# Mutating an antibody Fv against a Domibacillus LexA domain

The target is the LexA repressor DNA-binding domain-containing protein from Domibacillus, possibly a single domain of it.

Target sequence: MLKQLSARQQKMLLYINEFVRTKNYPPTIREIGEAVELKSASTVKGHLDRLKESGYVTWEDRKPRTLRVTEKFIL

Starting heavy chain (HC) and light chain (LC), each numbered sequentially: VH: QVQLVQSGAEVKKPGESVKVSCKASGYTFTDYILHWVRQAPGQGLEWMGWIIPNRGTTQYNEKFKGRVTITADKSTSTAYMELSSLRSEDTAVYYCARYHIDDQYWGQGTTVTVSS VL: DIQMTQSPSSLSASVGDRVTITCKASQNILSLVAWYQQKPGKAPKLLISSGNTLQSGVPSRFSGSGSGTDFTLTISSLQPEDFATYFCQQLIRRTWTFGQGTKVEIK

In silico complex, binder last:
Amino acid sequence: MLKQLSARQQKMLLYINEFVRTKNYPPTIREIGEAVELKSASTVKGHLDRLKESGYVTWEDRKPRTLRVTEKFIL
Amino acid sequence: QVQLVQSGAEVKKPGESVKVSCKASGYTFTDYILHWVRQAPGQGLEWMGWIIPNRGTTQYNEKFKGRVTITADKSTSTAYMELSSLRSEDTAVYYCARYHIDDQYWGQGTTVTVSS
Amino acid sequence: DIQMTQSPSSLSASVGDRVTITCKASQNILSLVAWYQQKPGKAPKLLISSGNTLQSGVPSRFSGSGSGTDFTLTISSLQPEDFATYFCQQLIRRTWTFGQGTKVEIK
């Protein structure tokens, strides 16, 4: 079951999507945190985990810079 | 601080082309998408297209596809919008704007007047 | 494309009034709406960004609300400098679309 996204989570999706389109690689946890005004990496990771659980993002464990937005956000 | 400074006003005749420049400063030009938007007198805002300066990739509003070309010069941090085959209804203020999730920065606007 | 429909197209109000402007998206845009103020001869000024976030330097009498398809800009107590045209914009797609605008005039 998909969960309602918080305003900050929605901003994270928008930022990740735009970053990947412009850079052709995903942002780091630090870059995401700065963009949405979160200083704690663990807090950013917690939000990312919930976004992955909801199907909006995905990544490959233990592989750096594989974070990406899924087609669920686009539509 | 982010600034987008556009070229000066233009007066054109129907059938001519216009090229408006937008010089960016205060940020890394290649990191952000740049948009072009116009506003005819007394009308709302109309999106024309965007460019990814780092890659040169563009997308245009279908209304203008075929007449609009958006380019970027990374060495001068300057974007350009060229509109060809001008008509009187192309009379408008043309803006460049930089996207950001919490902010959008707008140029001051460039008035283009198309009259015979 | 995502259509943004504003209402009303214009309104008359007095200083001190509470003003409400609505914007409806043709499909779900989450909370990814922006609100702009524009005065004659000036570029649009961003008031509210995605997630109903008030921009720095914008008075707290401005607020945004809504999610999904229905969004509201509220001015809690209208001031003389607030007489302007207001636009909404969806932020979910890079193919930007704007509402038609709402002109707020002196009664």

All structures and binding outcomes here are computed predictions, not measurements.

## HC Ile33 to aspartate, HC Ile52 to serine

Per the model, aspartate in place of HC Ile33 and serine in place of HC Ile52 move binding neither up nor down. The starting design has no reliable pose for comparison. Asp33 forms a salt bridge with target Arg21 but lies near the like-charged Glu18, so attraction and repulsion may cancel. Ser52 makes no lasting contact. The start remains the working design.

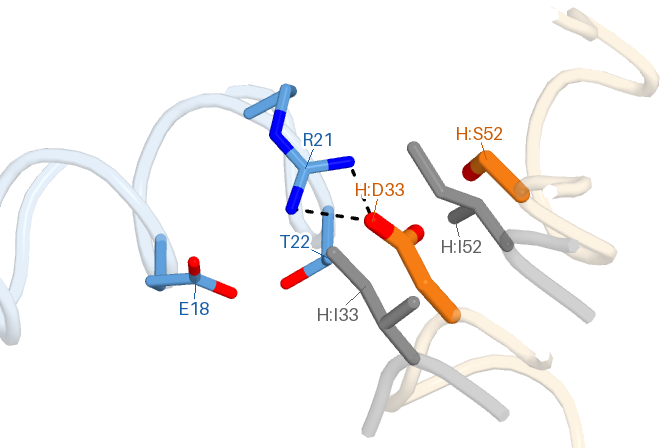
HC Ile33 to aspartate and Ile52 to serine, with old side chains gray, new ones orange and target Glu18, Arg21 and Thr22 blue. The close-ups each come from a single predicted structure, whose polar contacts are dashed; the text goes by what most predictions agree on, which may be fewer bonds.

## HC Arg55 to asparagine, LC Gly51 to alanine

Carrying asparagine in place of HC Arg55 and alanine in place of LC Gly51, the binder is predicted to bind worse. Neither design docks convincingly, so contacts cannot explain the drop. Both mutations are discarded.

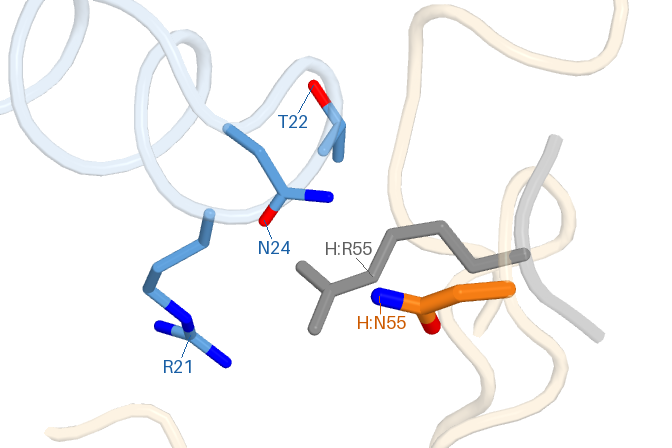
HC Arg55 to asparagine, with target Arg21, Thr22 and Asn24.

## HC Asn54 to leucine, HC Ile101 to tyrosine

The sequence with leucine in place of HC Asn54 and tyrosine in place of HC Ile101 binds more loosely in the model. The pose is still uncertain, leaving the cause unknown, and neither mutation is kept.

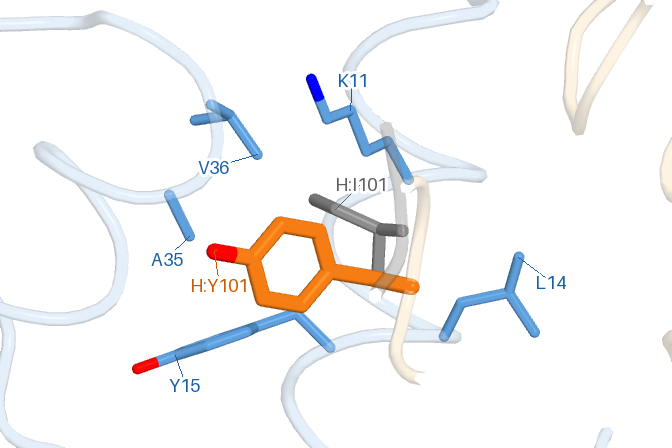
HC Ile101 to tyrosine, with target Lys11, Leu14, Tyr15, Ala35 and Val36.

## LC Ser31 to histidine

With histidine in place of LC Ser31, predicted binding weakens. There is no dependable pose to show why, and serine stays.

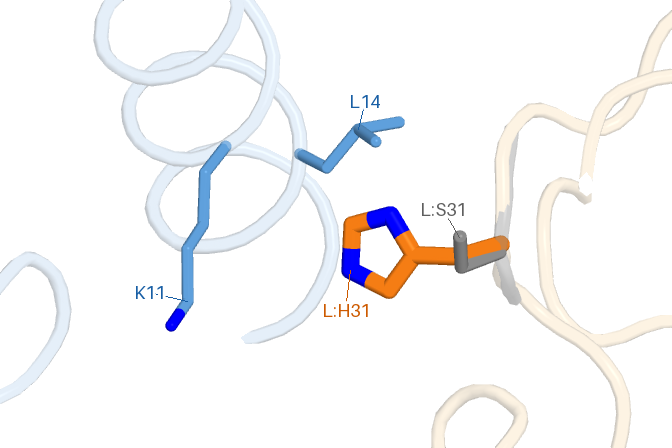
LC Ser31 to histidine, with target Lys11 and Leu14 and the old binder laid onto the new pose.

## LC Leu30 to tryptophan, LC Arg93 to lysine

Tryptophan in place of LC Leu30 and lysine in place of LC Arg93 move modelled binding sharply upward. A well-defined pose appears. Trp30, in CDR-L1, nestles against target Leu5, Gln10, Tyr56 and Phe73 and hydrogen-bonds to the Phe73 backbone, while Lys93 touches Ile74. The broad indole ring plausibly anchors the antibody on this largely hydrophobic patch, though the two mutations share the result. This variant becomes the working design.

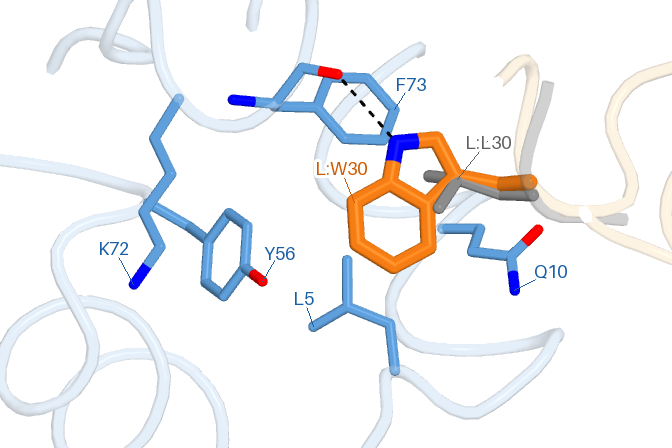
LC Leu30 to tryptophan, with target Leu5, Gln10, Tyr56, Lys72 and Phe73.

## LC Trp30 to valine

Carrying valine in place of LC Trp30, the binder is expected to bind far worse. The pose dissolves even with Lys93 present, which isolates the importance of tryptophan. Valine is probably too small to span the patch from target Leu5 to Phe73. Trp30 stays.

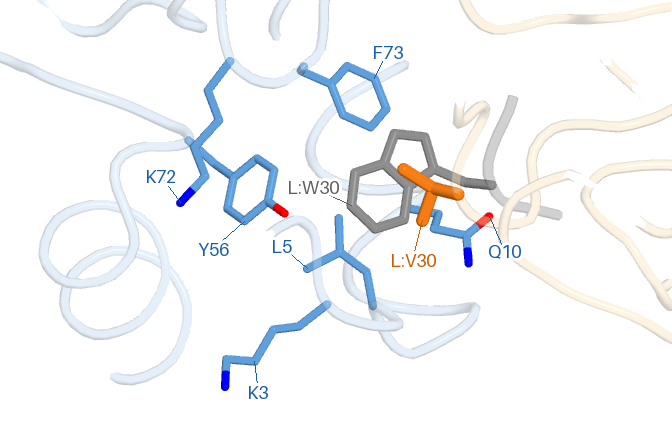
LC Trp30 to valine, with target Lys3, Leu5, Gln10, Tyr56, Lys72 and Phe73.

## HC Ile101 to valine, LC Leu32 to phenylalanine

The sequence with valine in place of HC Ile101 and phenylalanine in place of LC Leu32 is predicted to bind much more loosely. In the working design, Ile101 rests on target Leu14 and Tyr15, and Leu32 on Gln10 and Phe73. The variant has no reliable pose. Either lost packing or added bulk could be responsible, and both mutations are dropped.

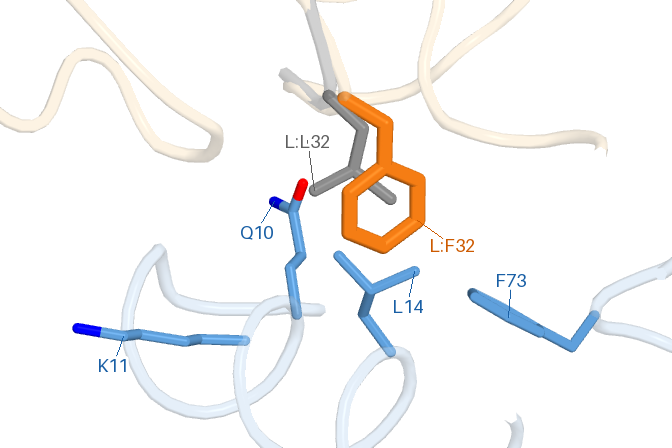
LC Leu32 to phenylalanine, with target Gln10, Lys11, Leu14 and Phe73.

## HC Arg55 to serine, LC Arg94 to lysine

With serine in place of HC Arg55 and lysine in place of LC Arg94, computed binding strength shrinks. Ser55 loses arginine's hydrogen bond to target Asn24. Lys94 still lies against Arg21, without the close like-charge encounter of Arg94.

The pose also shifts. HC Tyr32, HC Ile52 and LC Leu32 gain packing, but HC Ile101 leaves target Leu14 and two salt bridges break: HC Asp31 to target Lys23, and HC Asp102 to target Lys11. These losses may outweigh the gains. The working design stands.

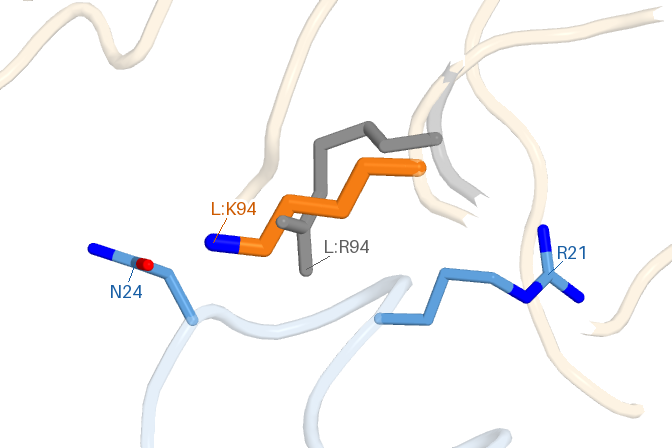
LC Arg94 to lysine, with target Arg21 and Asn24 and the old binder laid onto the new pose.

## HC Asp31 to glutamate, LC Leu32 to tyrosine

Per the model, glutamate in place of HC Asp31 and tyrosine in place of LC Leu32 send binding steeply downward. No clear pose survives. Glutamate keeps the charge that pairs Asp31 with target Lys23, whereas tyrosine brings a ring where leucine meets Gln10 and Phe73. A second collapse with an aromatic at LC 32 suggests crowding, without proving it. Neither mutation is retained.

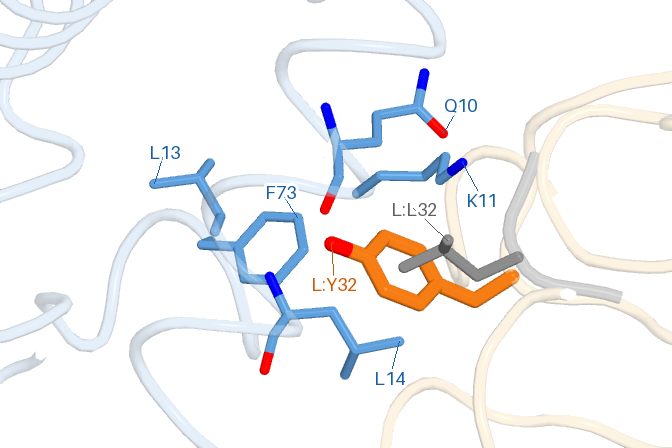
LC Leu32 to tyrosine, with target Gln10, Lys11, Leu13, Leu14 and Phe73 and the variant laid onto the earlier pose.

## HC Ile101 to valine, LC Ile92 to leucine

Carrying valine in place of HC Ile101 and leucine in place of LC Ile92, the binder is predicted to bind much like the working design. Val101 keeps target Tyr15 and trades Leu14 for Lys11. Leu92 covers Phe73 and Ile74 as isoleucine does, though LC Leu32 loses Gln10. Valine's tolerance here points to LC Phe32 as the likelier problem in their earlier pairing. Both isoleucines stay.

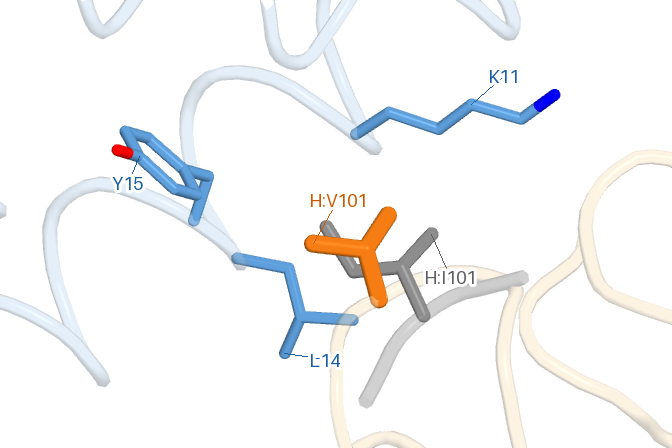
HC Ile101 to valine, with target Lys11, Leu14 and Tyr15.

## HC Ile33 to threonine

The sequence with threonine in place of HC Ile33 binds more tightly in the model. Isoleucine only grazes target Glu18 and Thr22, whereas threonine hydrogen-bonds to Glu18. A neutral hydroxyl seems to suit this carboxylate, without the repulsion that aspartate brings. Elsewhere, LC Gln27 gains a hydrogen bond to the backbone of target Leu75, while those from HC Arg55 to Asn24 and LC Trp30 to Phe73 lapse. Thr33 joins the working design.

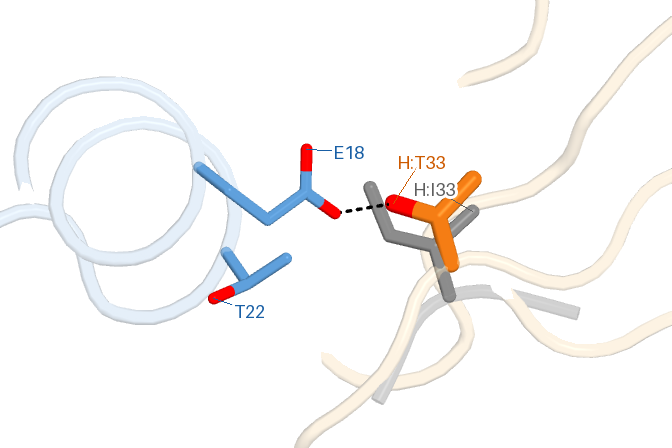
HC Ile33 to threonine, with target Glu18 and Thr22.

## LC Ile92 to phenylalanine

With phenylalanine in place of LC Ile92, predicted binding weakens. The ring touches the same target residues, Phe73 and Ile74, and LC Leu32 loses Gln10. That contact also lapses in the tolerated Leu92 variant, so the contacts do not explain the decline. Ile92 is kept.

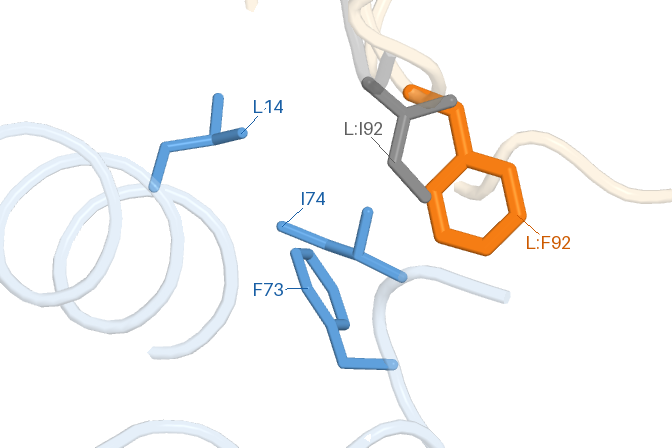
LC Ile92 to phenylalanine, with target Leu14, Phe73 and Ile74.

## HC Tyr32 to tryptophan, LC Arg94 to tyrosine

Tryptophan in place of HC Tyr32 and tyrosine in place of LC Arg94 move modelled binding upward. Tyr32 has no persistent contact, but Trp32 reaches target Tyr15 and Glu18. Arg94 forms a salt bridge with Glu18 at the cost of sitting beside the positive Arg21; neutral Tyr94 packs against and hydrogen-bonds to both.

HC Thr33 adds hydrogen bonds to the same pair and HC Trp50 settles against Arg21, while HC Asp31 loses its packing on Lys23. Added surface and relieved repulsion may both contribute. Both mutations enter the working design.

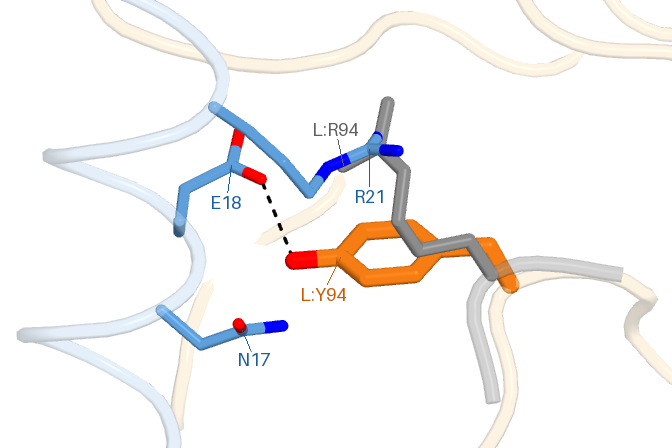
LC Arg94 to tyrosine, with target Asn17, Glu18 and Arg21.

## LC Ser50 to isoleucine

Carrying isoleucine in place of LC Ser50, the binder is expected to bind about as well as before. Serine touches target Lys11, and isoleucine extends to Leu14 as well. LC Lys93 regains Ile74, but HC Asp102 loses packing on Lys11 and HC Arg55 loses its restored hydrogen bond to Asn24. The exchange appears even, and Ser50 stays.

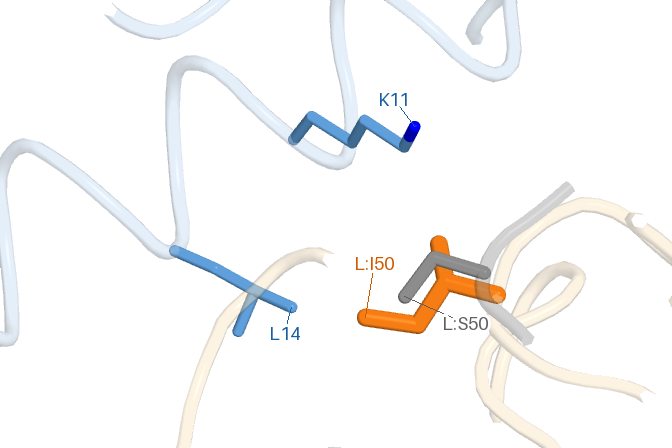
LC Ser50 to isoleucine, with target Lys11 and Leu14.

## HC Asp31 to alanine, LC Leu32 to asparagine

The sequence with alanine in place of HC Asp31 and asparagine in place of LC Leu32 binds with essentially unchanged predicted tightness. Ala31 gives up the salt bridge to target Lys23 and only brushes Glu18 and Thr22. Asn32 swaps packing on Gln10, Leu14 and Phe73 for a hydrogen bond to Gln10. LC Ser31 also bonds to Gln10, and LC Ser50 leaves Lys11. The new polar contacts may offset the losses. The working design is unchanged.

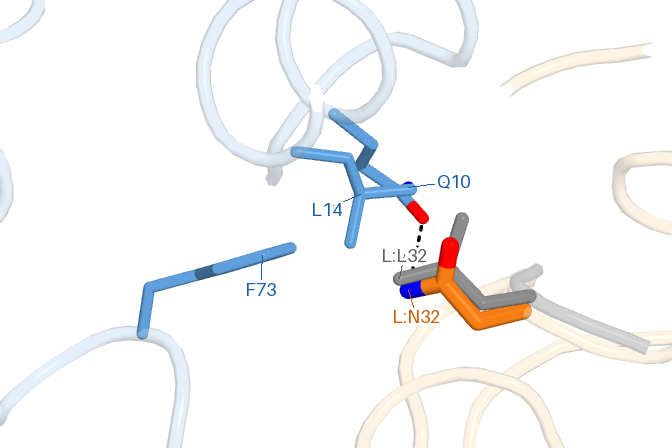
LC Leu32 to asparagine, with target Gln10, Leu14 and Phe73.

## The resulting design

The best design carries HC Trp32 and Thr33 with LC Trp30, Lys93 and Tyr94. It is predicted to bind far better than the start, through a confidently modelled interface.

Final sequences: VH: QVQLVQSGAEVKKPGESVKVSCKASGYTFTDWTLHWVRQAPGQGLEWMGWIIPNRGTTQYNEKFKGRVTITADKSTSTAYMELSSLRSEDTAVYYCARYHIDDQYWGQGTTVTVSS VL: DIQMTQSPSSLSASVGDRVTITCKASQNIWSLVAWYQQKPGKAPKLLISSGNTLQSGVPSRFSGSGSGTDFTLTISSLQPEDFATYFCQQLIKYTWTFGQGTKVEIK

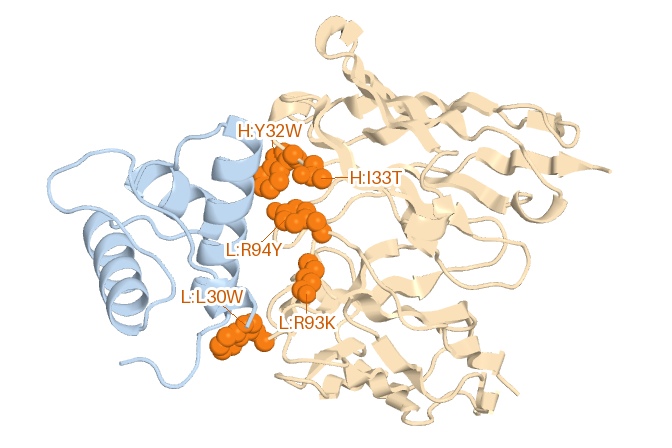
The whole final complex, with the target pale blue, the binder pale orange and side chains that differ from the start as orange spheres.

## What this target wants from a binder

The predictions favor a large aromatic at LC 30, where tryptophan covers target Leu5, Gln10, Tyr56 and Phe73. Around target Glu18 and Arg21, they favor neutral hydrogen-bonding side chains, namely HC Thr33 and LC Tyr94, with HC Trp32 packed alongside on Tyr15 and Glu18.

Medium aliphatic side chains suit HC 101, on target Leu14 and Tyr15, and LC 92, on Ile74. LC 32 accepts leucine or, in one paired variant, asparagine. HC Asp102 and Asp31 pair with target Lys11 and Lys23, although the latter bridge appears dispensable. HC Arg55 reaches target Arg21, Thr22 and Asn24, and both variants that replace it fare worse, each with a second mutation.

The predictions argue against shrinking LC Trp30 to valine, against phenylalanine at LC 92 and, less directly, against aromatic rings at LC 32.